# Designing a minibinder against a bacterial universal stress protein

Target, universal stress protein: MSYQHILVAIDLTDECDPVIRRARVLAQASDATLSMVHIVEPMAMAFGGDVPMDLSQLQQQQFDQAKEKLEKLKEKYPEIKAGESHLVYGQPRQEIHQLAKNQKCDLIVVGSHGRHGLALLLGSTANDVLHGAPCDVLAVRLNKPE

Starting binder: NDYDEDEAVRYHIRYDENGKQLIIAIPAYIKNGKLKLRLDEMKEKSIVFEYDEETGELNKIRKATKEDLQEVKDIVN

Predicted starting complex, target first:
Amino acid sequence: MSYQHILVAIDLTDECDPVIRRARVLAQASDATLSMVHIVEPMAMAFGGDVPMDLSQLQQQQFDQAKEKLEKLKEKYPEIKAGESHLVYGQPRQEIHQLAKNQKCDLIVVGSHGRHGLALLLGSTANDVLHGAPCDVLAVRLNKPE
Amino acid sequence: NDYDEDEAVRYHIRYDENGKQLIIAIPAYIKNGKLKLRLDEMKEKSIVFEYDEETGELNKIRKATKEDLQEVKDIVN
């Protein structure tokens, strides 16, 4: 199979490296463009809080922390060119689909937990990506020892 | 025992005659930079989901047919 543009969607946890590595292997074998994206979701206001919270400051802090993590990943994966690392605020399904459409991606790669075969569990981001996806989706297994 | 740690599931997107999105879930793996289908599991384990645009839900789970899987094999090759 030959891809032209692969988008890897990541959650900026310690487990994102296996997902990026597998997407990189596919991109290198196909001489494809590799892009990565992380979606920063809107914070829900704390229910039952007795004091109003300034969500704009908390949201900015969340965004800044994600930006720092993404910059470290860019140093690890120099094959992902400048402008192909995306940090987007919004709803994961909507933003990932829009980015994939705009960049004409032909594969979206996500991580999933599970045992083997179709026993792979879709994470919340992977499940969102699958609903109404504009192109094929590859869910790769995330293993933990045991 | 297989040393391939790159286990995956490929979700192939297509549309039926009525324009509804269908999603074919197929066991796969990555080896030597290539995405490969697990042919020995494909016939028995592949599942089709239907995306309902009105509700935003994946509905109807059925086993993939030979014709569903042939379409996917043609794309992979």
């Amino acid at each position: 199979m030959s891809y032209q543009h692969i988008l890897v969607a990541i959650d900026l946890t310690d487990e994102c490296d296996p997902v990026i590595r597998r997407a990189r292997v596919l991109a290198q074998a196909s001489d494809a463009t590799l892009s990565m994206v992380h979606i920063v979701e809107p914070m829900a206001m704390a229910f039952g809080g007795d004091v109003p919270m300034d969500l704009s400051q908390l949201q900015q802090q969340q965004f800044d922390q994600a930006k720092e993590k993404l910059e470290k990943l860019k140093e690890k994966y120099p094959e992902i060119k400048a402008g192909e690392s995306h940090l987007v605020y919004g709803q994961p399904r909507q933003e990932i689909h829009q980015l994939a459409k705009n960049q004409k991606c032909d594969l979206i790669v996500v991580g999933s937990h599970g045992r083997h075969g179709l026993a792979l569990l879709l994470g919340s981001t992977a499940n969102d990506v699958l609903h109404g996806a504009p192109c094929d989706v590859l869910a790769v297994r995330l293993n933990k020892p045991e | 025992n297989d040393y391939d740690e790159d286990e995956a599931v490929r979700y192939h997107i297509r549309y039926d005659e009525n324009g509804k999105q269908l999603i074919i879930a197929i066991p796969a793996y990555i080896k030597n930079g290539k995405l490969k289908l697990r042919l020995d599991e494909m016939k028995e384990k592949s599942i089709v989901f239907e995306y309902d645009e009105e509700t935003g839900e994946l509905n109807k789970i059925r086993k993939a047919t030979k014709e569903d899987l042939q379409e996917v094999k043609d794309i992979v090759n």

All structures and binding changes here are computed predictions, not measurements.

## The first strand and nearby side chains

Problem: Binder Asp6 and Glu7 form salt bridges with target Arg22 and Arg141, Val9 meets target Leu118 and Leu120, and Leu35 meets target Leu138. Does a variant combining p.Asp6Arg, p.Glu7Leu, p.Val9Thr and p.Leu35Phe gain or lose affinity?

Solution: It loses much of its predicted affinity and has no reliable pose. Removing both acids may contribute, but no replacement is isolated. The starting design remains the incumbent, the best so far.

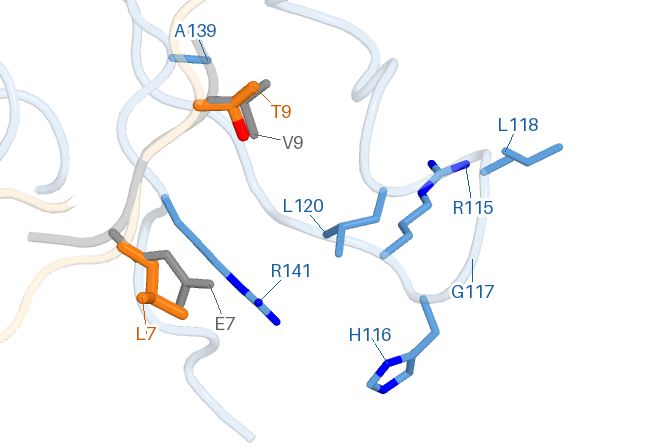
Replacements p.Val9Thr and p.Glu7Leu (old side chains gray, new orange) beside target Leu118, Leu120 and Arg141 (blue). Each close-up shows one of several predicted models, with close polar atoms joined by dashes; the text counts only contacts that most of the models share.

Problem: Binder Arg10 touches target Met1 and pairs with target Asp136. Does p.Arg10Leu improve the binder?

Solution: It appears so in the model, and this variant becomes the incumbent. Leu10 rests against target Leu138, suggesting that hydrophobic packing here outweighs the salt bridge.

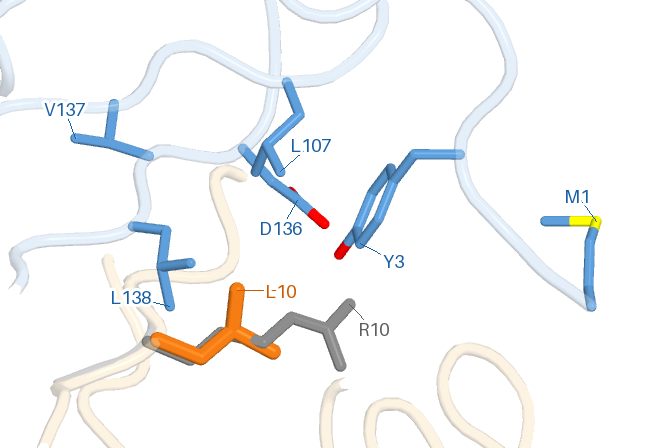
Replacement p.Arg10Leu with target Met1, Asp136 and Leu138.

Problem: If p.Leu10Asp, at that contact with target Leu138, were the only difference from the incumbent, would binding stay the same?

Solution: No, predicted binding decreases. Asp10 gives up the packing and sits near target Asp136, which probably repels it.

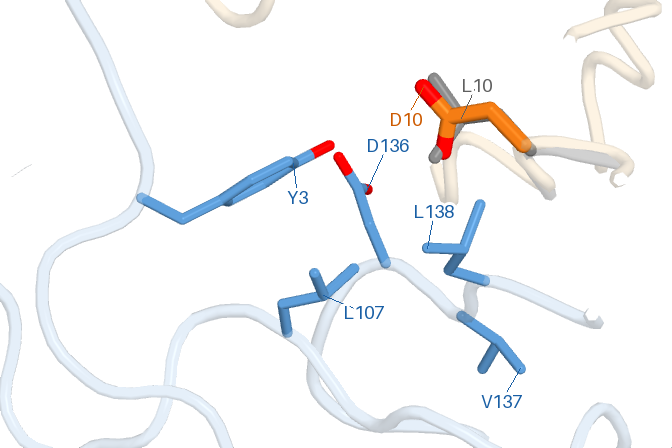
Replacement p.Leu10Asp with target Asp136 and Leu138.

Problem: Binder Ile30, on the second strand, lies against target helix residues Arg22 and Leu26. Evaluate p.Ile30Leu: better, worse or equivalent?

Solution: Far worse, by prediction, with no trustworthy pose. Isoleucine's branch near the backbone suits strands and may matter here.

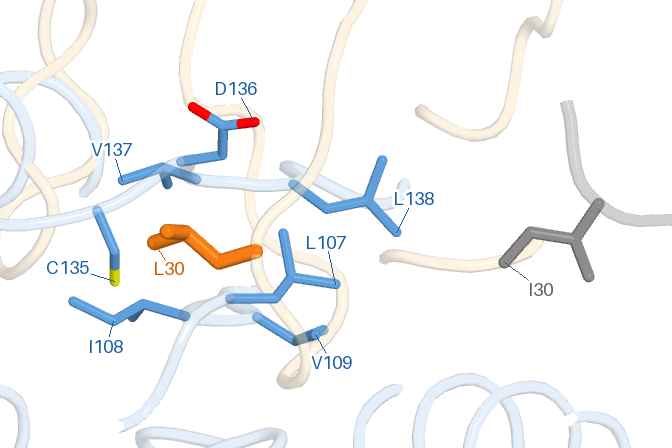
Replacement p.Ile30Leu overlaid on the incumbent's pose, with target Leu107, Val137 and Leu138.

Problem: Binder Asp6 and Glu7 pair with target arginines, Gln21 hydrogen-bonds to the backbone of target Leu130 and Gly132, and Val76 grazes target Met1 and Tyr3. Do p.Asp6Ser, p.Glu7Arg, p.Gln21Leu and p.Val76Ile together gain or lose affinity?

Solution: They lose predicted affinity. Both salt bridges and the glutamine's hydrogen bonds disappear, and Arg7 faces the like charge of target Arg141. Any of these could contribute.

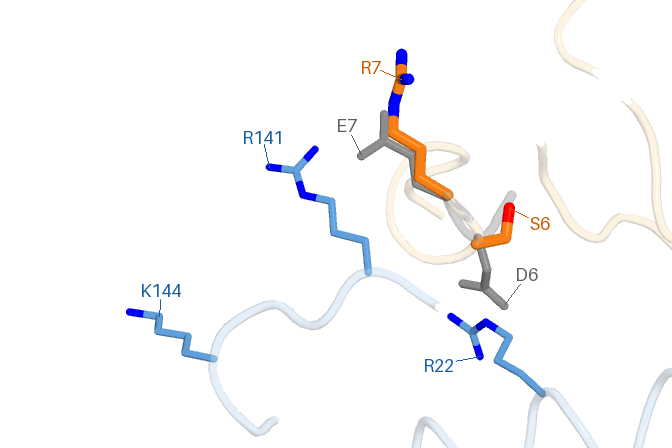
Replacements p.Glu7Arg and p.Asp6Ser with target Arg22 and Arg141.

Problem: Binder Tyr11 contacts target Leu121, Leu130, Val137 and Ala139 and hydrogen-bonds to target Leu118's backbone. Is p.Tyr11Glu an improvement?

Solution: It appears not; modelled binding worsens. Glu11 keeps its backbone pairing with target Val137 but loses Leu118 and Ala139. A charge probably suits this hydrophobic patch poorly.

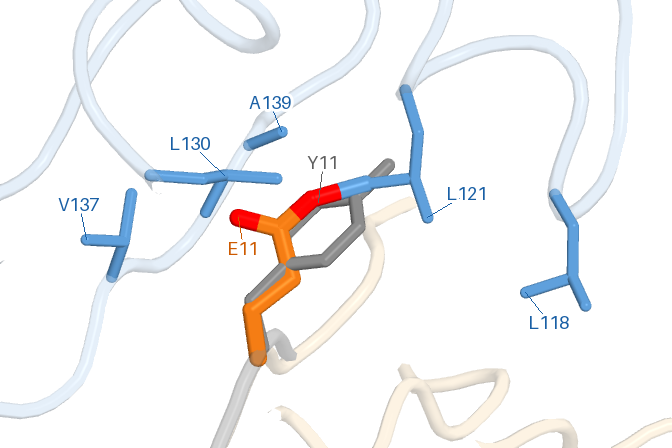
Replacement p.Tyr11Glu with target Leu121, Leu130 and Val137.

Problem: Would binding hold steady with p.Ile30Phe alone, where the isoleucine meets target Arg22 and Leu26?

Solution: No, predicted binding falls sharply, and the pose is uncertain. Since leucine also fares badly, the site seems to need isoleucine's shape as well as hydrophobicity.

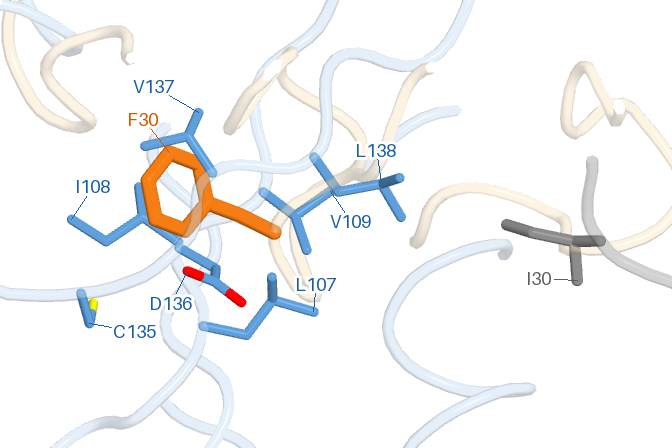
Replacement p.Ile30Phe overlaid on the incumbent's pose, with target Leu107, Val137 and Leu138.

Problem: Binder Ile13 contacts target Ala133, Cys135 and Asp136, and Tyr15 hydrogen-bonds to the backbone of target Gly132 and Ala133. Binder Tyr3 has no lasting contact, and Asn77 grazes target Met1. Evaluate p.Tyr3Asp, p.Ile13Asp, p.Tyr15Trp and p.Asn77Trp together.

Solution: A worse binder is predicted. Asp13 makes only faint contact, and Trp15 touches target Gly132 without those hydrogen bonds. Either loss could matter.

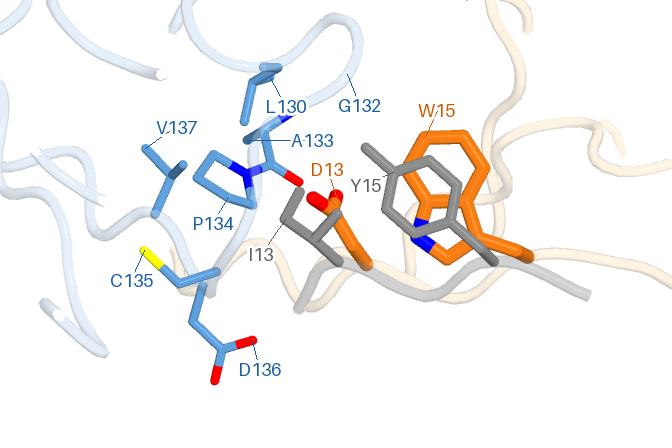
Replacements p.Ile13Asp and p.Tyr15Trp with target Gly132, Ala133, Cys135 and Asp136.

## The binder's tail and fourth strand

Problem: The binder's terminal Asn77 only brushes target Met1. Does p.Asn77Pro gain or lose affinity?

Solution: Neither, according to the model, so the incumbent stays. Proline's contact is just as faint, suggesting this position contributes little.

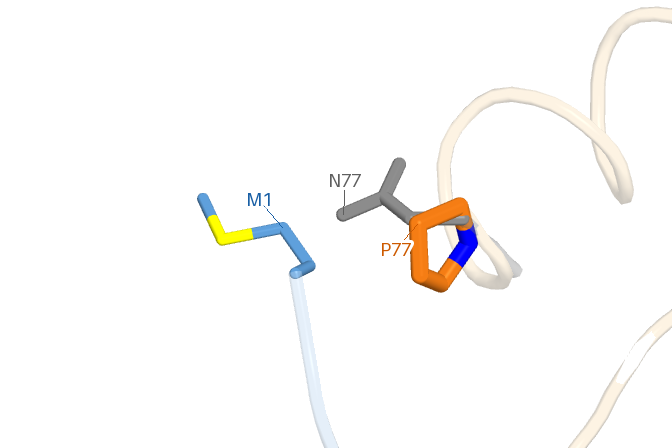
Replacement p.Asn77Pro with target Met1.

Problem: Binder Ile75, in the helix, lightly touches target Met1, Tyr3 and Asp136. Does p.Ile75Leu help?

Solution: It appears not; predicted binding is about the same, and the variant is set aside. Leu75 has no lasting contact, while binder Val76 settles against target Met1, perhaps compensating.

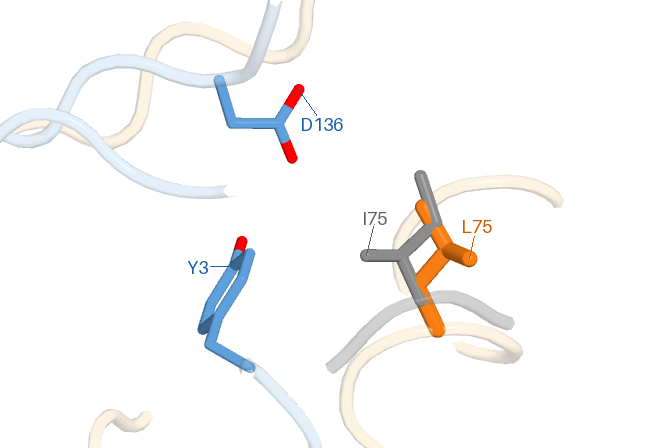
Replacement p.Ile75Leu with target Tyr3 and Asp136.

Problem: Binder Tyr51, on the fourth strand, rests on target His131. Would binding remain the same with only p.Tyr51Gln?

Solution: Yes, it is expected to stay about level, and the incumbent stands. Gln51 keeps the contact, so an aromatic ring seems unnecessary.

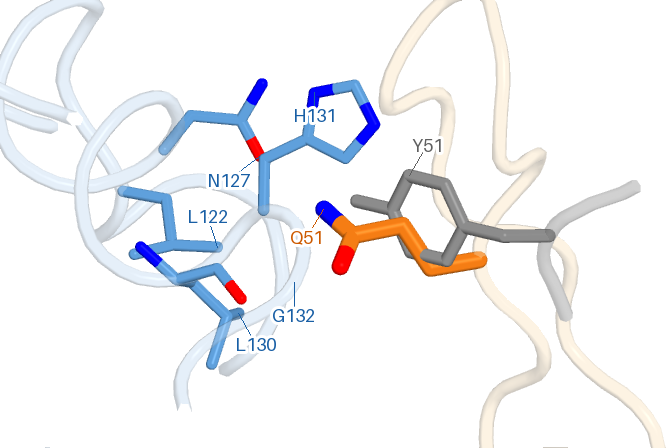
Replacement p.Tyr51Gln with target Leu130, His131 and Gly132.

## Along the target's strand and adjoining loops

Problem: Binder Glu7 pairs with target Arg141, Ala8 meets target Leu138 and Val140, Ile13 meets target Ala133, Cys135 and Asp136, and Glu57 has no stable contact. Evaluate p.Glu7Asn, p.Ala8Trp, p.Ile13His and p.Glu57Thr together.

Solution: This variant is a worse binder in the model. Trp8 reaches target Arg22 and His13 keeps most contacts, but Asn7 loses both the salt bridge and the backbone pairing. That loss is a plausible, unisolated cause.

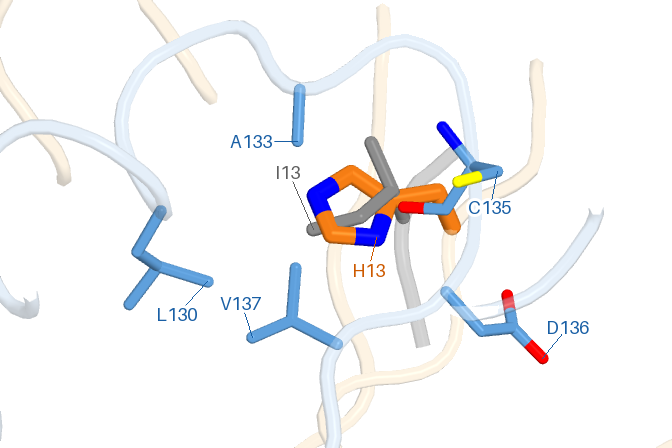
Replacement p.Ile13His with target Ala133, Cys135 and Asp136.

Problem: Binder Glu7 holds target Arg141 through a salt bridge and backbone pairing. Does p.Glu7Asp gain or lose affinity?

Solution: It gains predicted affinity and becomes the incumbent. Asp7 keeps the same contacts, so they do not explain the gain. A shorter acid may lose less flexibility on binding.

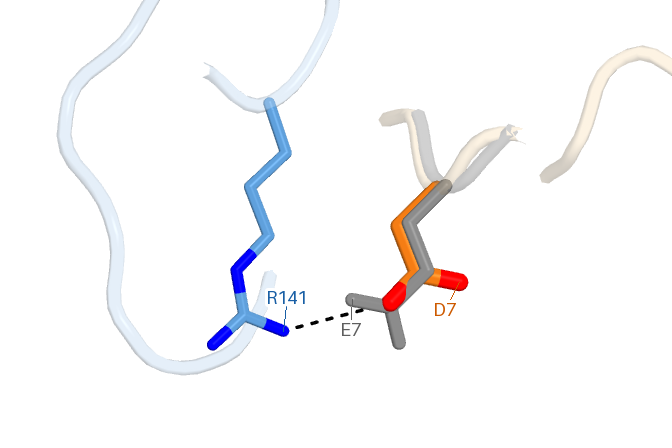
Replacement p.Glu7Asp with target Arg141.

Problem: Binder Gln21 hydrogen-bonds to the backbone of target Leu130 and Gly132. Is the binder improved by p.Gln21Leu alone?

Solution: It appears not; computed binding worsens greatly. Leu21 merely skims target Gly132. Its side chain cannot hydrogen-bond, which probably leaves those backbone groups without a partner.

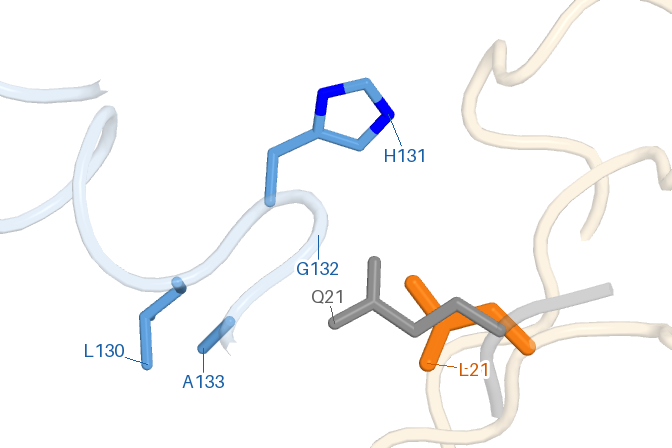
Replacement p.Gln21Leu with target Leu130, Gly132 and Ala133.

Problem: Binder Ile75 grazes target Met1 and Tyr3. Would p.Ile75Ala alone leave binding unchanged?

Solution: No, predicted binding decreases. Ala75 has no lasting contact, but neither does the tolerated leucine, so that cannot explain it. Hydrophobic bulk may help position the binder's helix.

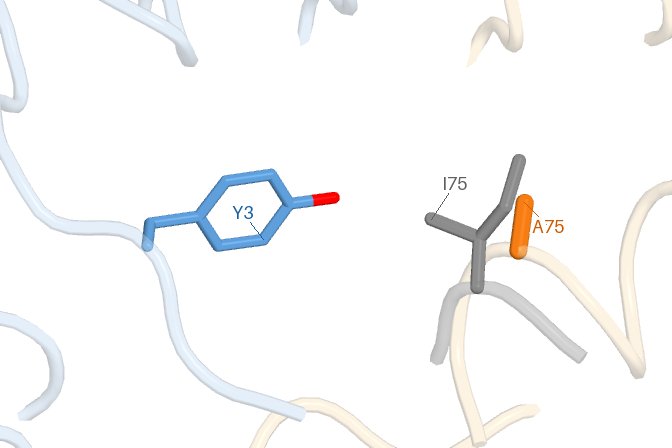
Replacement p.Ile75Ala with target Tyr3.

Problem: Binder Asp6 pairs with target Arg22, Tyr11 meets target Leu121, Leu130 and Val137, Ile13 meets target Cys135, and Ile75 grazes target Met1 and Tyr3. Evaluate p.Asp6Glu, p.Tyr11Phe, p.Ile13Val and p.Ile75Val together.

Solution: The model gives a better binder, and all four are carried forward. Glu6 adds packing to its salt bridge, while Phe11 and Val13 preserve their predecessors' contacts. Val75 lies against target Tyr3 and forms backbone hydrogen bonds with target Ser2. The added contacts may help, but no single replacement can be credited.

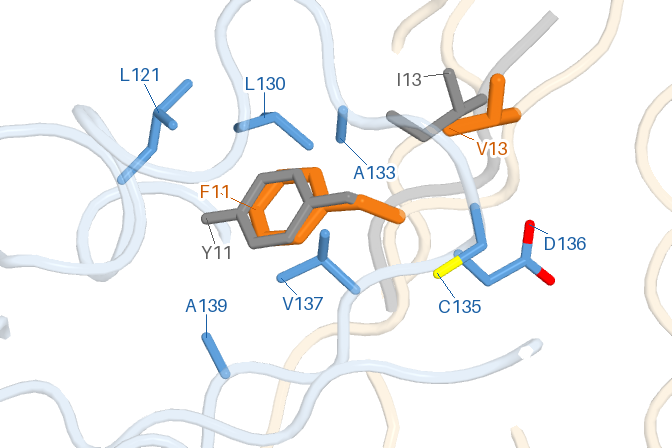
Replacements p.Tyr11Phe and p.Ile13Val with target Leu121, Leu130, Cys135 and Val137.

Problem: Binder His12 touches and hydrogen-bonds to target Asp136. Does p.His12Lys gain or lose affinity?

Solution: It loses predicted affinity, and the incumbent stays. Lys12 forms a salt bridge with target Asp136, but binder Val75 loses target Ser2 and Tyr3. The longer side chain may disturb that neighbouring contact.

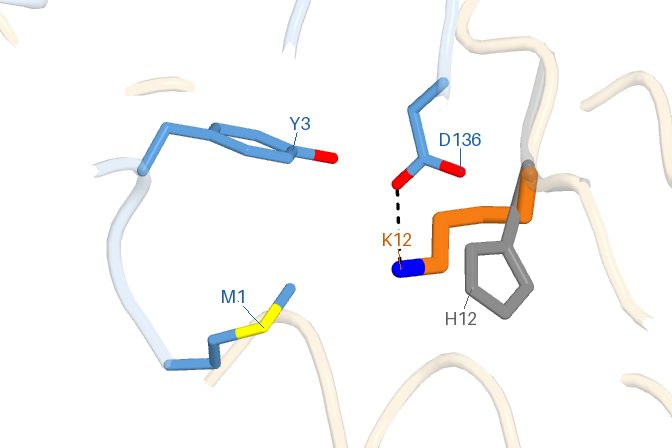
Replacement p.His12Lys with target Met1, Tyr3 and Asp136.

## What this target wants from a binder

The best design carries p.Asp6Glu, p.Glu7Asp, p.Arg10Leu, p.Tyr11Phe, p.Ile13Val and p.Ile75Val. It is predicted to bind far better than the start, with a confidently modelled interface.

Final binder: NDYDEEDAVLFHVRYDENGKQLIIAIPAYIKNGKLKLRLDEMKEKSIVFEYDEETGELNKIRKATKEDLQEVKDVVN

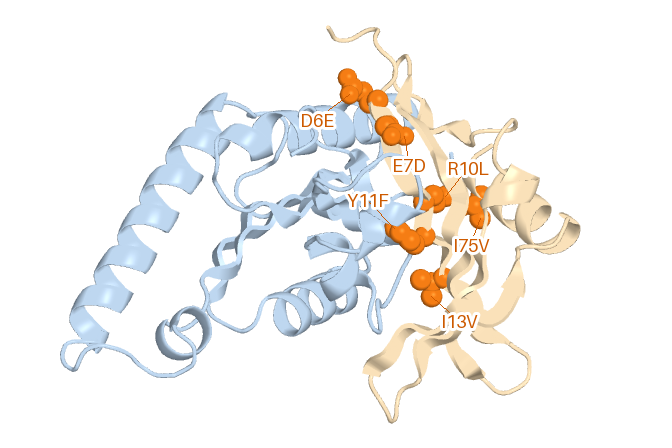
The final complex, with the target pale blue, the binder pale orange and side chains that differ from the start as orange spheres.

The predictions favor a binder strand that pairs its backbone with target residues Asp136 to Arg141. Along it, they favor acids at binder positions 6 and 7 facing target Arg22 and Arg141, leucine at 10 against target Leu138, and an aromatic ring at 11 in the hydrophobic patch. Histidine suits position 12, and a branched hydrophobic residue appears to suit 13.

Elsewhere on the binder, they favor Gln21 for hydrogen bonds to the target's backbone, Ile30 against the target's helix, and an aliphatic side chain larger than alanine at 75. Positions 51 and 77 each tolerate the one replacement tested alone.

The predictions argue against acids at 10 or 11, leucine at 21, and leucine or phenylalanine at 30. They also discourage chasing a salt bridge to target Asp136, since both Arg10 and Lys12 make one and fare worse than Leu10 and His12.